User: The target is dihydrofolate reductase from the FCB group of bacteria.

Target sequence: MKISLIAALNEQHVIGRAGGMPWHYKADMQHFMSTTMGAPCVMGRKTYESFPRRPLPGRLNLVLTRQEQYELAEGALRFDDLDGALEHCRNLPCETVYICGGQGVYEQALTVANQLILTHVPDVVDDGDTYFPVWSAEEWKIVDVREEDGLRYLTYERVTSISS

Starting minibinder: GFEKFDFSILKNREQVRNFLIELLEVFDYPPPDIVEKFADKLNKKERELFLKAQNKGDEEEFKEFFKELKKLN

Backbone model:
Amino acid sequence: MKISLIAALNEQHVIGRAGGMPWHYKADMQHFMSTTMGAPCVMGRKTYESFPRRPLPGRLNLVLTRQEQYELAEGALRFDDLDGALEHCRNLPCETVYICGGQGVYEQALTVANQLILTHVPDVVDDGDTYFPVWSAEEWKIVDVREEDGLRYLTYERVTSISS
Amino acid sequence: GFEKFDFSILKNREQVRNFLIELLEVFDYPPPDIVEKFADKLNKKERELFLKAQNKGDEEEFKEFFKELKKLN
């Protein structure tokens, strides 16, 4: 099972502001929908709440929250933590699980992920309040680059260490 | 794309509506072959507006389809 982080971020590593994204790129929304459609998507409670329609249609939504009585839309699943959600996904006939945010979920998932699918936006945000974690260029190699409509779409894969 | 997506997972009108609404929010022109797969989940007005828009290739007619699709009925 591939564990893939999908995010849009700027040079400051901002991913959020006041409970939403500080930019609006239709091309990035198209990319997100096309990439994740039909796959399990793991997200924190605030990220789930940020979607205009819940659950994300055509995707199994796995929402991380310790609030046992948190009310989810029909078809969404609740887990206390990332490990439980990922274990559930290992029992699914899926090839890839997408980690959709927010900051705390990305931070935990980065340690076990195989892939990063990152949209680099040119915006500068002075009042960002959530950030994508810094990753090591020694641990991650770029395997695909696409530029379209002023955005850069980079796919990274975790490097298998050959030095010990 | 959507080649890995099993469209049969969308089993009722509400699920189909939500998928099509997201599709139209992020794409200016819905792929006609995708919308046609769900014709039996569209109401009469929605189907008429979709067919009219497809025949004309007119962006304004797709906006009318989108507005109709968003109605609670």
């Amino acid at each position: 099972m591939k564990i893939s982080l999908i995010a849009a971020l700027n040079e400051q590593h901002v991913i959020g502001r006041a409970g939403g994204m500080p930019w609006h790129y239709k091309a990035d929304m198209q990319h997100f929908m096309s990439t994740t459609m039909g796959a399990p998507c793991v997200m924190g409670r605030k990220t789930y709440e940020s979607f205009p329609r819940r659950p994300l249609p055509g995707r199994l939504n796995l929402v991380l929250t310790r609030q046992e009585q948190y009310e989810l839309a029909e078809g969404a699943l609740r887990f206390d933590d990332l490990d439980g959600a990922l274990e559930h996904c290992r029992n699914l006939p899926c090839e890839t699980v997408y980690i959709c945010g927010g900051q705390g979920v990305y931070e935990q998932a980065l340690t076990v992920a195989n892939q990063l699918i990152l949209t680099h936006v040119p915006d500068v945000v002075d009042d960002g309040d959530t950030y994508f974690p810094v990753w090591s260029a020694e641990e991650w190699k770029i395997v695909d680059v696409r530029e379209e409509d002023g955005l850069r779409y980079l796919t990274y894969e975790r490097v298998t260490s050959i030095s010990s | 794309g959507f080649e890995k997506f099993d469209f049969s997972i969308l089993k009722n009108r509400e699920q189909v509506r939500n998928f099509l609404i997201e599709l139209l929010e992020v794409f200016d022109y819905p792929p006609p072959d995708i919308v046609e797969k769900f014709a039996d989940k569209l109401n009469k007005k929605e189907r008429e507006l979709f067919l009219k828009a497809q025949n004309k290739g007119d962006e304004e007619e797709f906006k009318e389809f989108f507005k109709e699709l968003k109605k609670l009925n």

All structures and binding outcomes here are computed predictions, not experimental measurements.

The first trial is G1S, where the binder's glycine only grazes the target's S34. Which is predicted to bind more strongly, the variant or the starting sequence?

Expert: Neither; they look equivalent in the prediction. S1 also just brushes S34, so the added hydroxyl seems to contribute little. The starting design remains the parent sequence, the best so far, on which each trial builds.

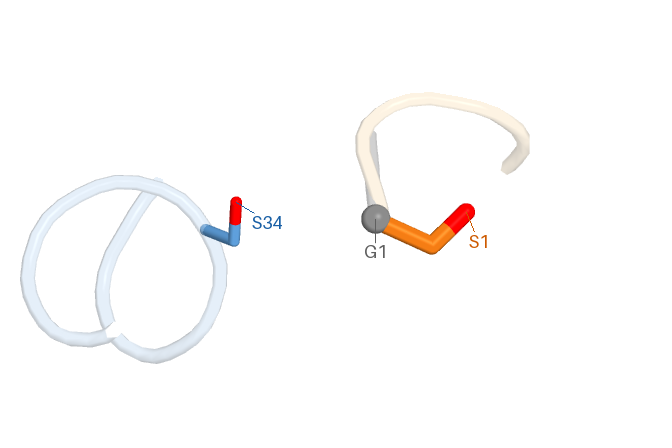
G1S beside the target's S34, with the old side chain gray, the new one orange and target residues blue. Dashes in these pictures mark polar contacts in a single prediction; the discussion ignores those that don't recur across predictions.

User: In the binder's first helix, N18 rests against the target's R53 and P57, and E25 lightly touches the target's K26. Tell me if N18R with E25R compromises predicted binding.

Expert: Yes, predicted binding is compromised, and both changes are dropped. The variant cannot be placed reliably on the target. Two arginines facing a positively charged patch may be repelled, though their effects cannot be separated.

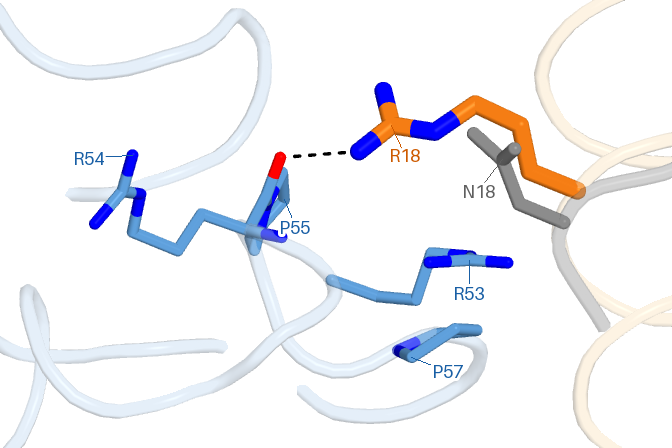
N18R with the target's R53, R54, P55 and P57.

User: Next come L10F and F27Y. The binder's loop residue L10 skims the target's G58, and its helical F27 lies against the target's Q30. Is the variant predicted to bind less or more avidly?

Expert: More avidly, by the prediction, so it becomes the parent sequence. F10 settles against G58, as does the neighbouring I9, while Y27 stays on Q30. Glycine leaves backbone exposed that a flat ring can cover, and tyrosine's hydroxyl may suit the polar glutamine. Either change could be responsible.

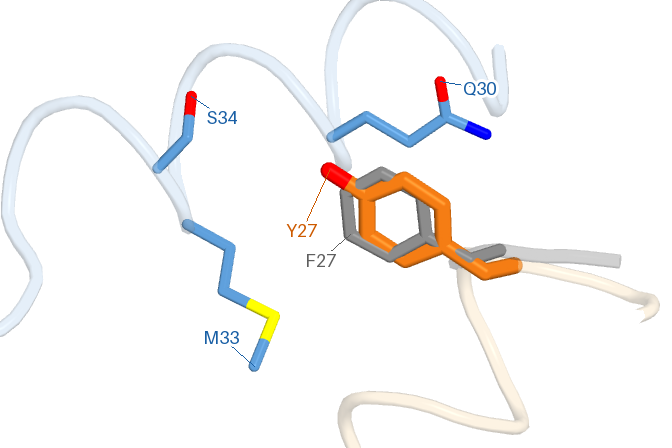
F27Y with the target's Q30, M33 and S34.

User: The binder's F10 covers the target's G58, L23 in the first helix contacts the target's M33, and E25 now forms a salt bridge with the target's R53. Do F10M, L23Y and E25R together strengthen predicted binding?

Expert: No, predicted binding gets weaker, and the parent sequence stays. M10 hardly reaches G58, Y23 remains on M33, and R25 lies against the target's P52. The binder's E22 and V26 gain contacts, but I9 leaves G58 and E22 loses its salt bridge to the target's R59. Giving up both salt bridges is a plausible cost.

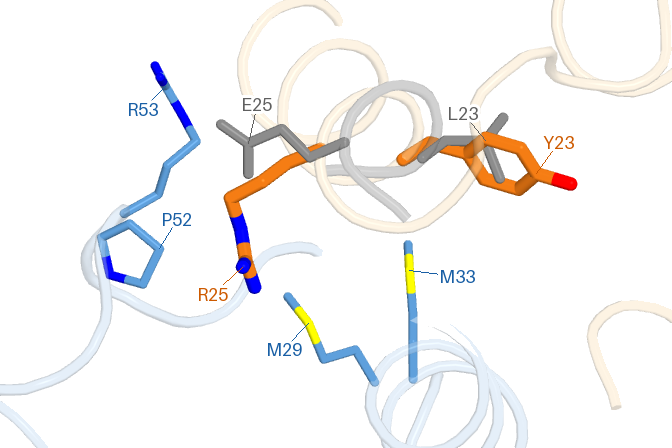
E25R and L23Y with the target's M29, M33, P52 and R53.

User: Rank G1T, F2I and F19M together against the parent sequence. G1 brushes the target's S34, F2 in the opening loop touches its M33, S34 and M37, and helical F19 touches both those methionines.

Expert: The parent sequence is predicted to bind more strongly and is kept. No dependable binding arrangement emerges for the variant. Removing two rings at once probably leaves the greasy methionine patch poorly covered.

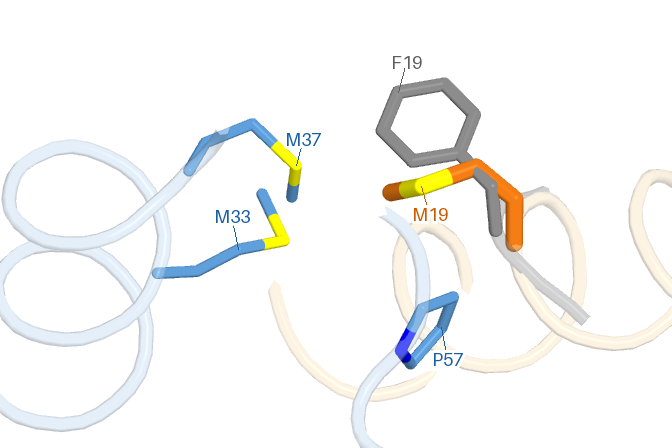
F19M with the target's M33, M37 and P57.

User: Tell me if F10V, F19L and E25W compromise predicted binding. The old residues meet the target's G58, its M33 and M37, and its R53, respectively.

Expert: Yes, predicted binding is severely compromised, so none is kept. The variant's position on the target is uncertain. Two rings shrink and a salt-bridging acid disappears, so the damage may come from several places.

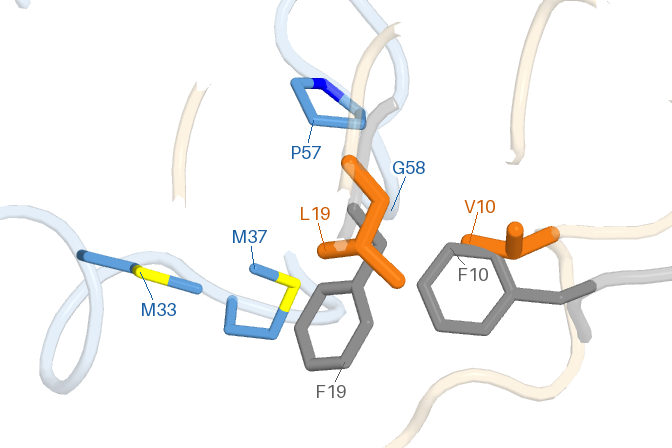
F19L and F10V with the target's M33, M37, P57 and G58.

User: The binder's I9 leans on the target's G58. Its helical E22 touches the target's M33 and pairs with R59, and its Y27 rests on the target's Q30. With I9L, E22D and Y27F, is predicted binding less or more avid?

Expert: Less avid in the prediction, and the changes are discarded. L9 has no lasting contact, F27 touches Q30 and M33, and the binder's F2 leaves the target's S34. D22 lies by the target's P57 and R53, pairing with R53 instead of R59. Aspartate may be too short to reach R59, although this trial does not isolate it.

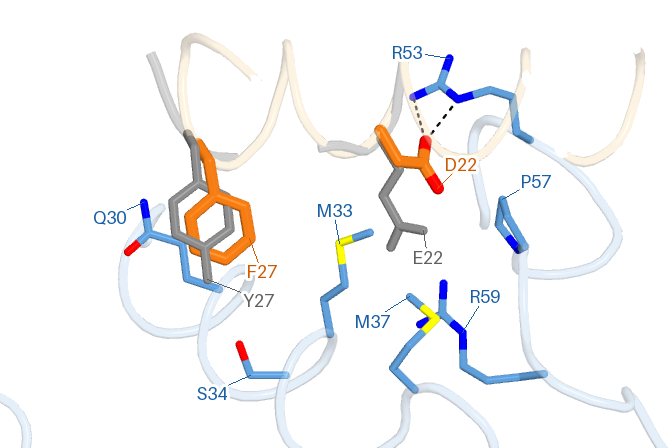
E22D and Y27F with target residues including Q30, M33, R53 and R59.

User: I21, in the binder's first helix, lies against the target's R53. Does I21E strengthen predicted binding?

Expert: No, predicted binding stays about the same, and the parent sequence stands. E21 only grazes R53 and forms no salt bridge. Placing opposite charges near each other does not guarantee that they pair.

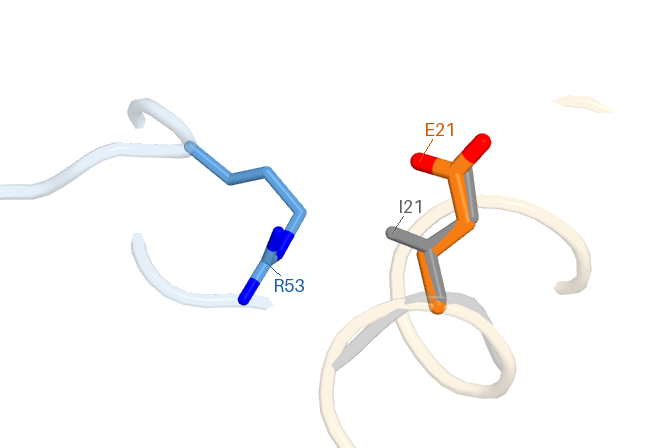
I21E beside the target's R53.

User: Rank I21T with Y27E against the parent sequence. I21 contacts the target's R53, and Y27 its Q30.

Expert: The parent sequence is the stronger predicted binder and stays. The variant has no trustworthy placement. Since position 21 tolerated glutamate, losing the ring at 27 is the likelier cause, though threonine also favors helices less and could contribute.

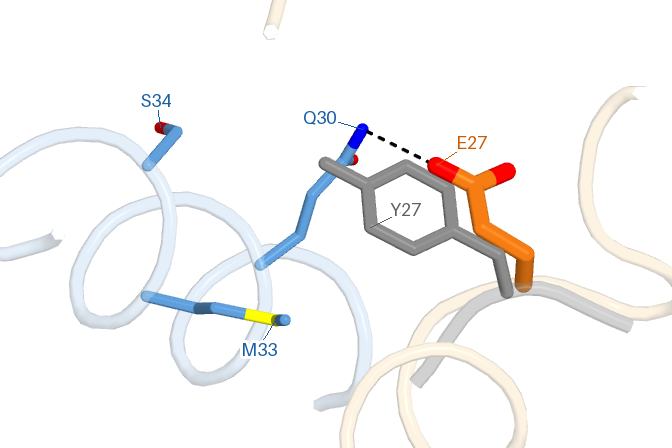
Y27E with the target's Q30, M33 and S34.

User: Tell me if E3K, F10L, Y27F and D40K compromise predicted binding. The binder's loop residues E3 and D40 make no regular target contact, while F10 and Y27 meet the target's G58 and Q30.

Expert: Yes, predicted binding suffers, so these are dropped. L10 scarcely touches G58, F27 stays on Q30, and the binder's E22 gains contact with the target's P57. Neither lysine engages the target. Undoing the earlier beneficial pair could explain the result, as could the added positive charge.

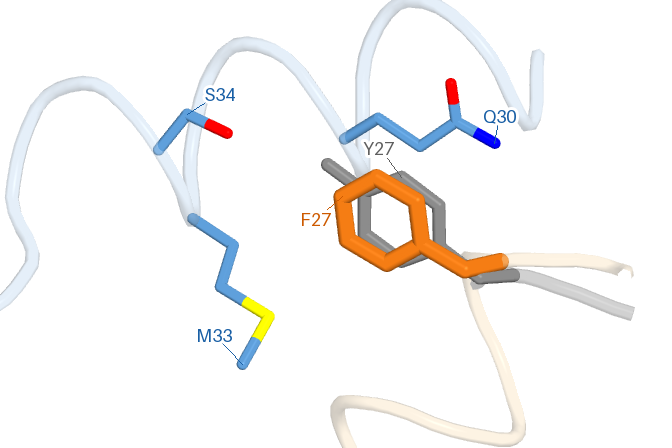
Y27F with the target's Q30, M33 and S34.

User: The binder's G1 skims the target's S34, and its F2 sits on the target's M33, S34 and M37. Is a variant with G1A and F2Y predicted to bind less or more avidly?

Expert: About equally avidly, as modelled, so the parent sequence is unchanged. Neither new residue holds a target contact. The binder's F5 leaves the target's G38 and takes over M33 and S34, while F10 gains the target's P57. The loop apparently compensates by offering another ring.

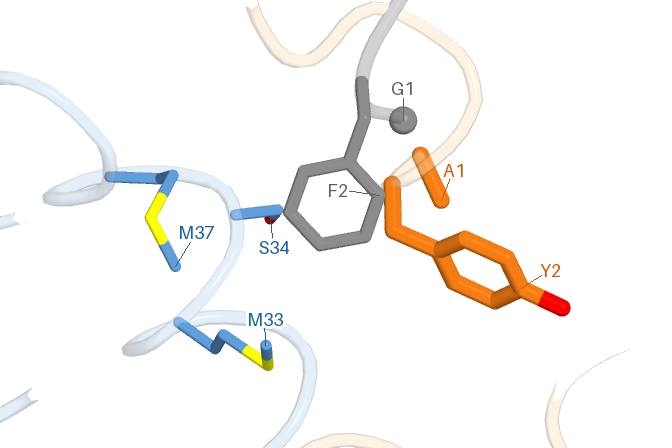
F2Y and G1A with the target's M33, S34 and M37.

User: Do G1S, F5L and N18S strengthen predicted binding? G1 brushes the target's S34, loop residue F5 touches its M37 and G38, and N18 touches its R53 and P57.

Expert: Yes, predicted binding strengthens, making this the parent sequence. S1 still grazes S34, L5 keeps M37, and S18 keeps P57. The binder's F19 and E22 gain contact with P57, and V26 with the target's M33. Smaller side chains may let the helix settle closer. G1S alone was neutral earlier, which points toward the other two changes.

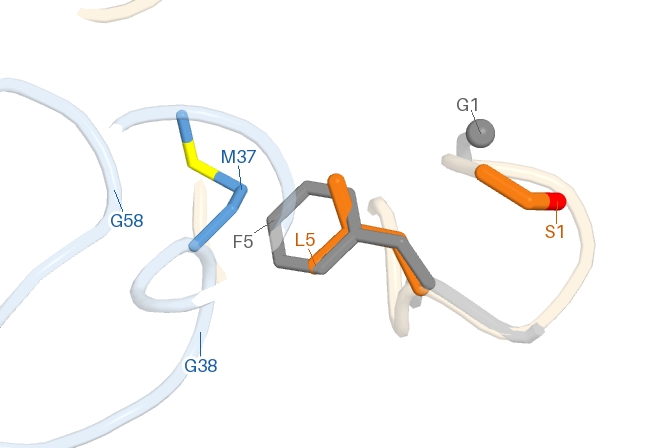
F5L and G1S with the target's M37, G38 and G58.

User: Rank K4N, I21E, D58S and F62K together against the parent sequence. I21 contacts the target's R53. The binder's K4 and D58, in loops, and F62, in the fourth helix, have no consistent target contact.

Expert: The variant appears stronger in the prediction and becomes the parent sequence. E21 now forms a salt bridge with R53, while N4 and S58 stay clear of the target. Less favorably, K62 approaches the like-charged K26 of the target, and the binder's F19 loses the target's P57. The bridge may help, but I21E alone was neutral, so any benefit seems to depend on the other changes made since.

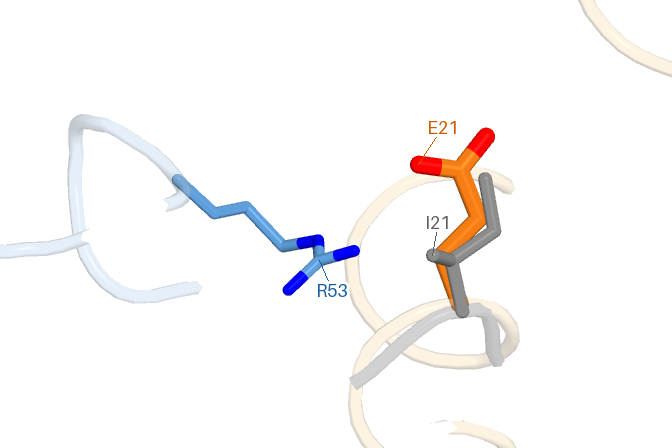
I21E next to the target's R53.

User: Tell me if F2W, S18A, F19D and E22K compromise predicted binding. F2 and F19 cover the target's methionine patch, S18 touches its P57, and E22 touches its M33 and P57 while pairing with R59.

Expert: Yes, predicted binding falls sharply, and all are rejected. No reliable complex emerges. Aspartate brings charge to a hydrophobic patch, and lysine replaces an arginine's acidic partner with a like charge. Both are plausible causes.

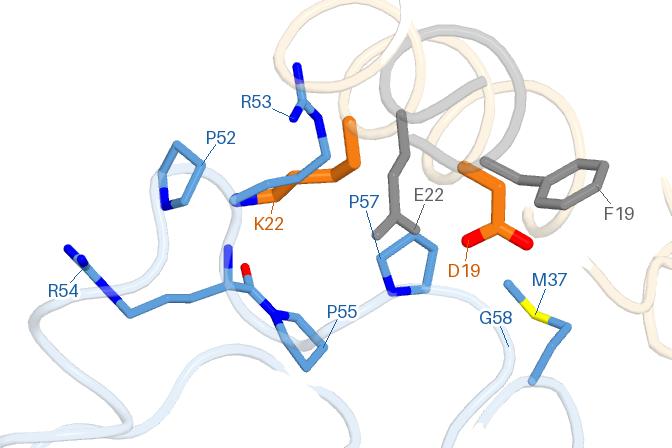
E22K and F19D, overlaid on the parent's pose, with target residues including M37, R53 and P57.

User: The binder's G57 sits in a loop without any persistent target contact. Is G57L predicted to bind less or more avidly?

Expert: More avidly, according to the prediction, and it is carried forward. L57 makes no steady contact either, so the interface does not explain the gain. Replacing a flexible glycine might stiffen the binder.

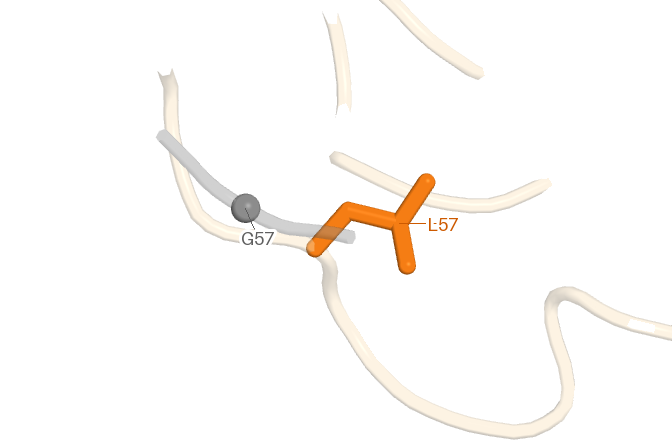
G57L, with no target residue near enough to be drawn.

User: Do L23F, L24I, P30V and Q54K strengthen predicted binding? L23 touches the target's M33. The binder's neighbouring L24 and loop residues P30 and Q54 have no regular target contacts.

Expert: Yes, they strengthen predicted binding, giving a new parent sequence. F23 lies on M33, and the other three remain off the target. The binder's Y27 loses a contact with M33, and its E14 is no longer near the like-charged E74 of the target. A ring against methionine and less repulsion could both help, but no single change can be credited.

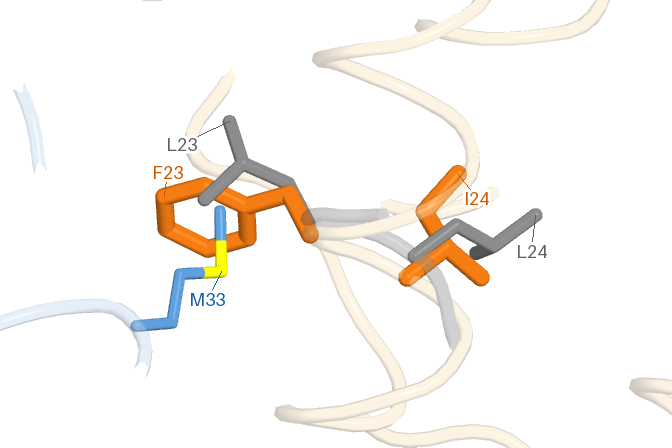
L23F and L24I with the target's M33.

User: Rank E22K, V26D and D28I together against the parent sequence. E22 touches the target's M33 and P57 and pairs with its R59. Helical V26 contacts the target's M29 and Q30, with a backbone hydrogen bond to Q30. Loop residue D28 pairs with the target's K26.

Expert: The parent sequence is predicted to bind far more strongly and is retained. The variant cannot be positioned with confidence. It removes the acids from two salt bridges and puts a charge where valine met methionine, all probably costly.

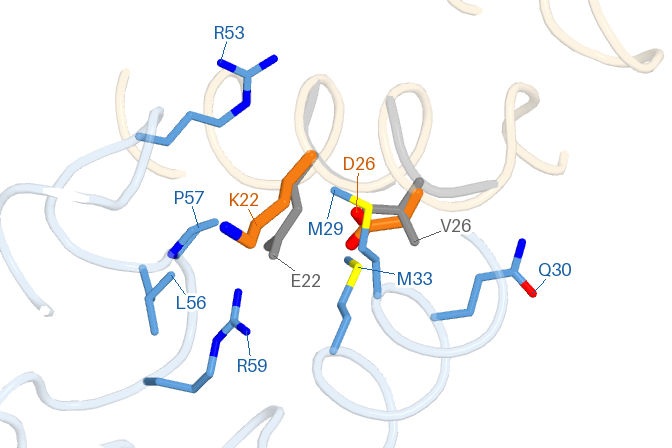
V26D and E22K, overlaid on the parent's pose, with target residues including M29, Q30, M33 and R59.

User: Tell me if F2T, S18I, F19M and F23V compromise predicted binding. All three phenylalanines touch the target's M33, F2 and F19 also reach its M37, and S18 meets its P57.

Expert: Yes, predicted binding is badly compromised, and the parent sequence stays. The variant's placement is unresolved. Stripping three rings from around M33 likely removes much of the hydrophobic contact, and isoleucine may crowd P57.

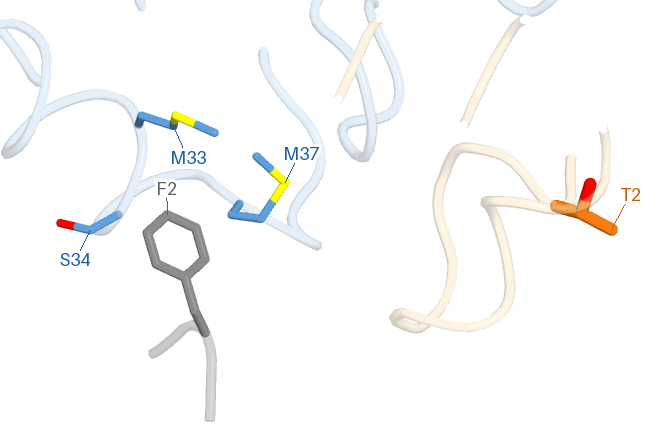
F2T, overlaid on the parent's pose, with the target's M33, S34 and M37.

User: Which design is best overall, and what does this target want from a binder?

Expert: The best is the parent sequence that gained L23F, L24I, P30V and Q54K. It is predicted to bind far more strongly than the start, with a confidently modelled interface.

Final sequence: SFENLDFSIFKNREQVRSFLEEFIEVYDYVPPDIVEKFADKLNKKERELFLKAKNKLSEEEKKEFFKELKKLN

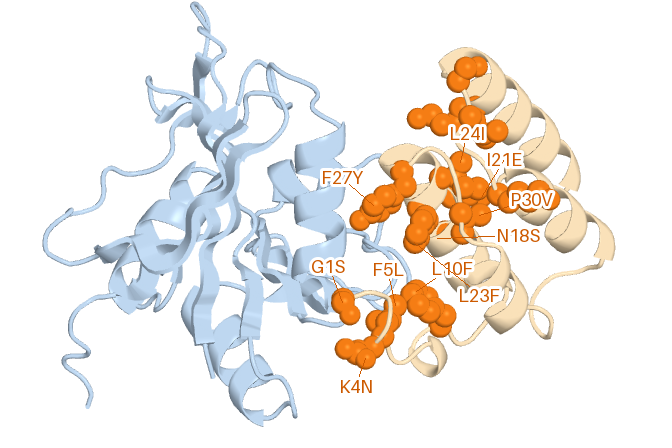
The final complex, with the target pale blue, the binder pale orange and side chains that differ from the start as orange spheres.

The predictions favor hydrophobic cover for the target's M33 and M37, supplied by the binder's F2, L5, F19 and F23. Every variant replacing F19 fared worse, though always with other changes, whereas the opening loop can rearrange. The binder's I9 and F10 cover the target's G58, and a small S18 fits beside its P57. The binder's V26 meets the target's M29 and Q30, and Y27 rests on Q30 while hydrogen-bonding to its backbone.

Around that core, the predictions favor acids facing the target's positive charges: E21 with R53, the long E22 with R59, and D28 and E59 with K26. They disfavor combinations that put positive residues at binder positions 18, 22 or 25, place acids at 19, 26 or 27, or remove several aromatic rings at once.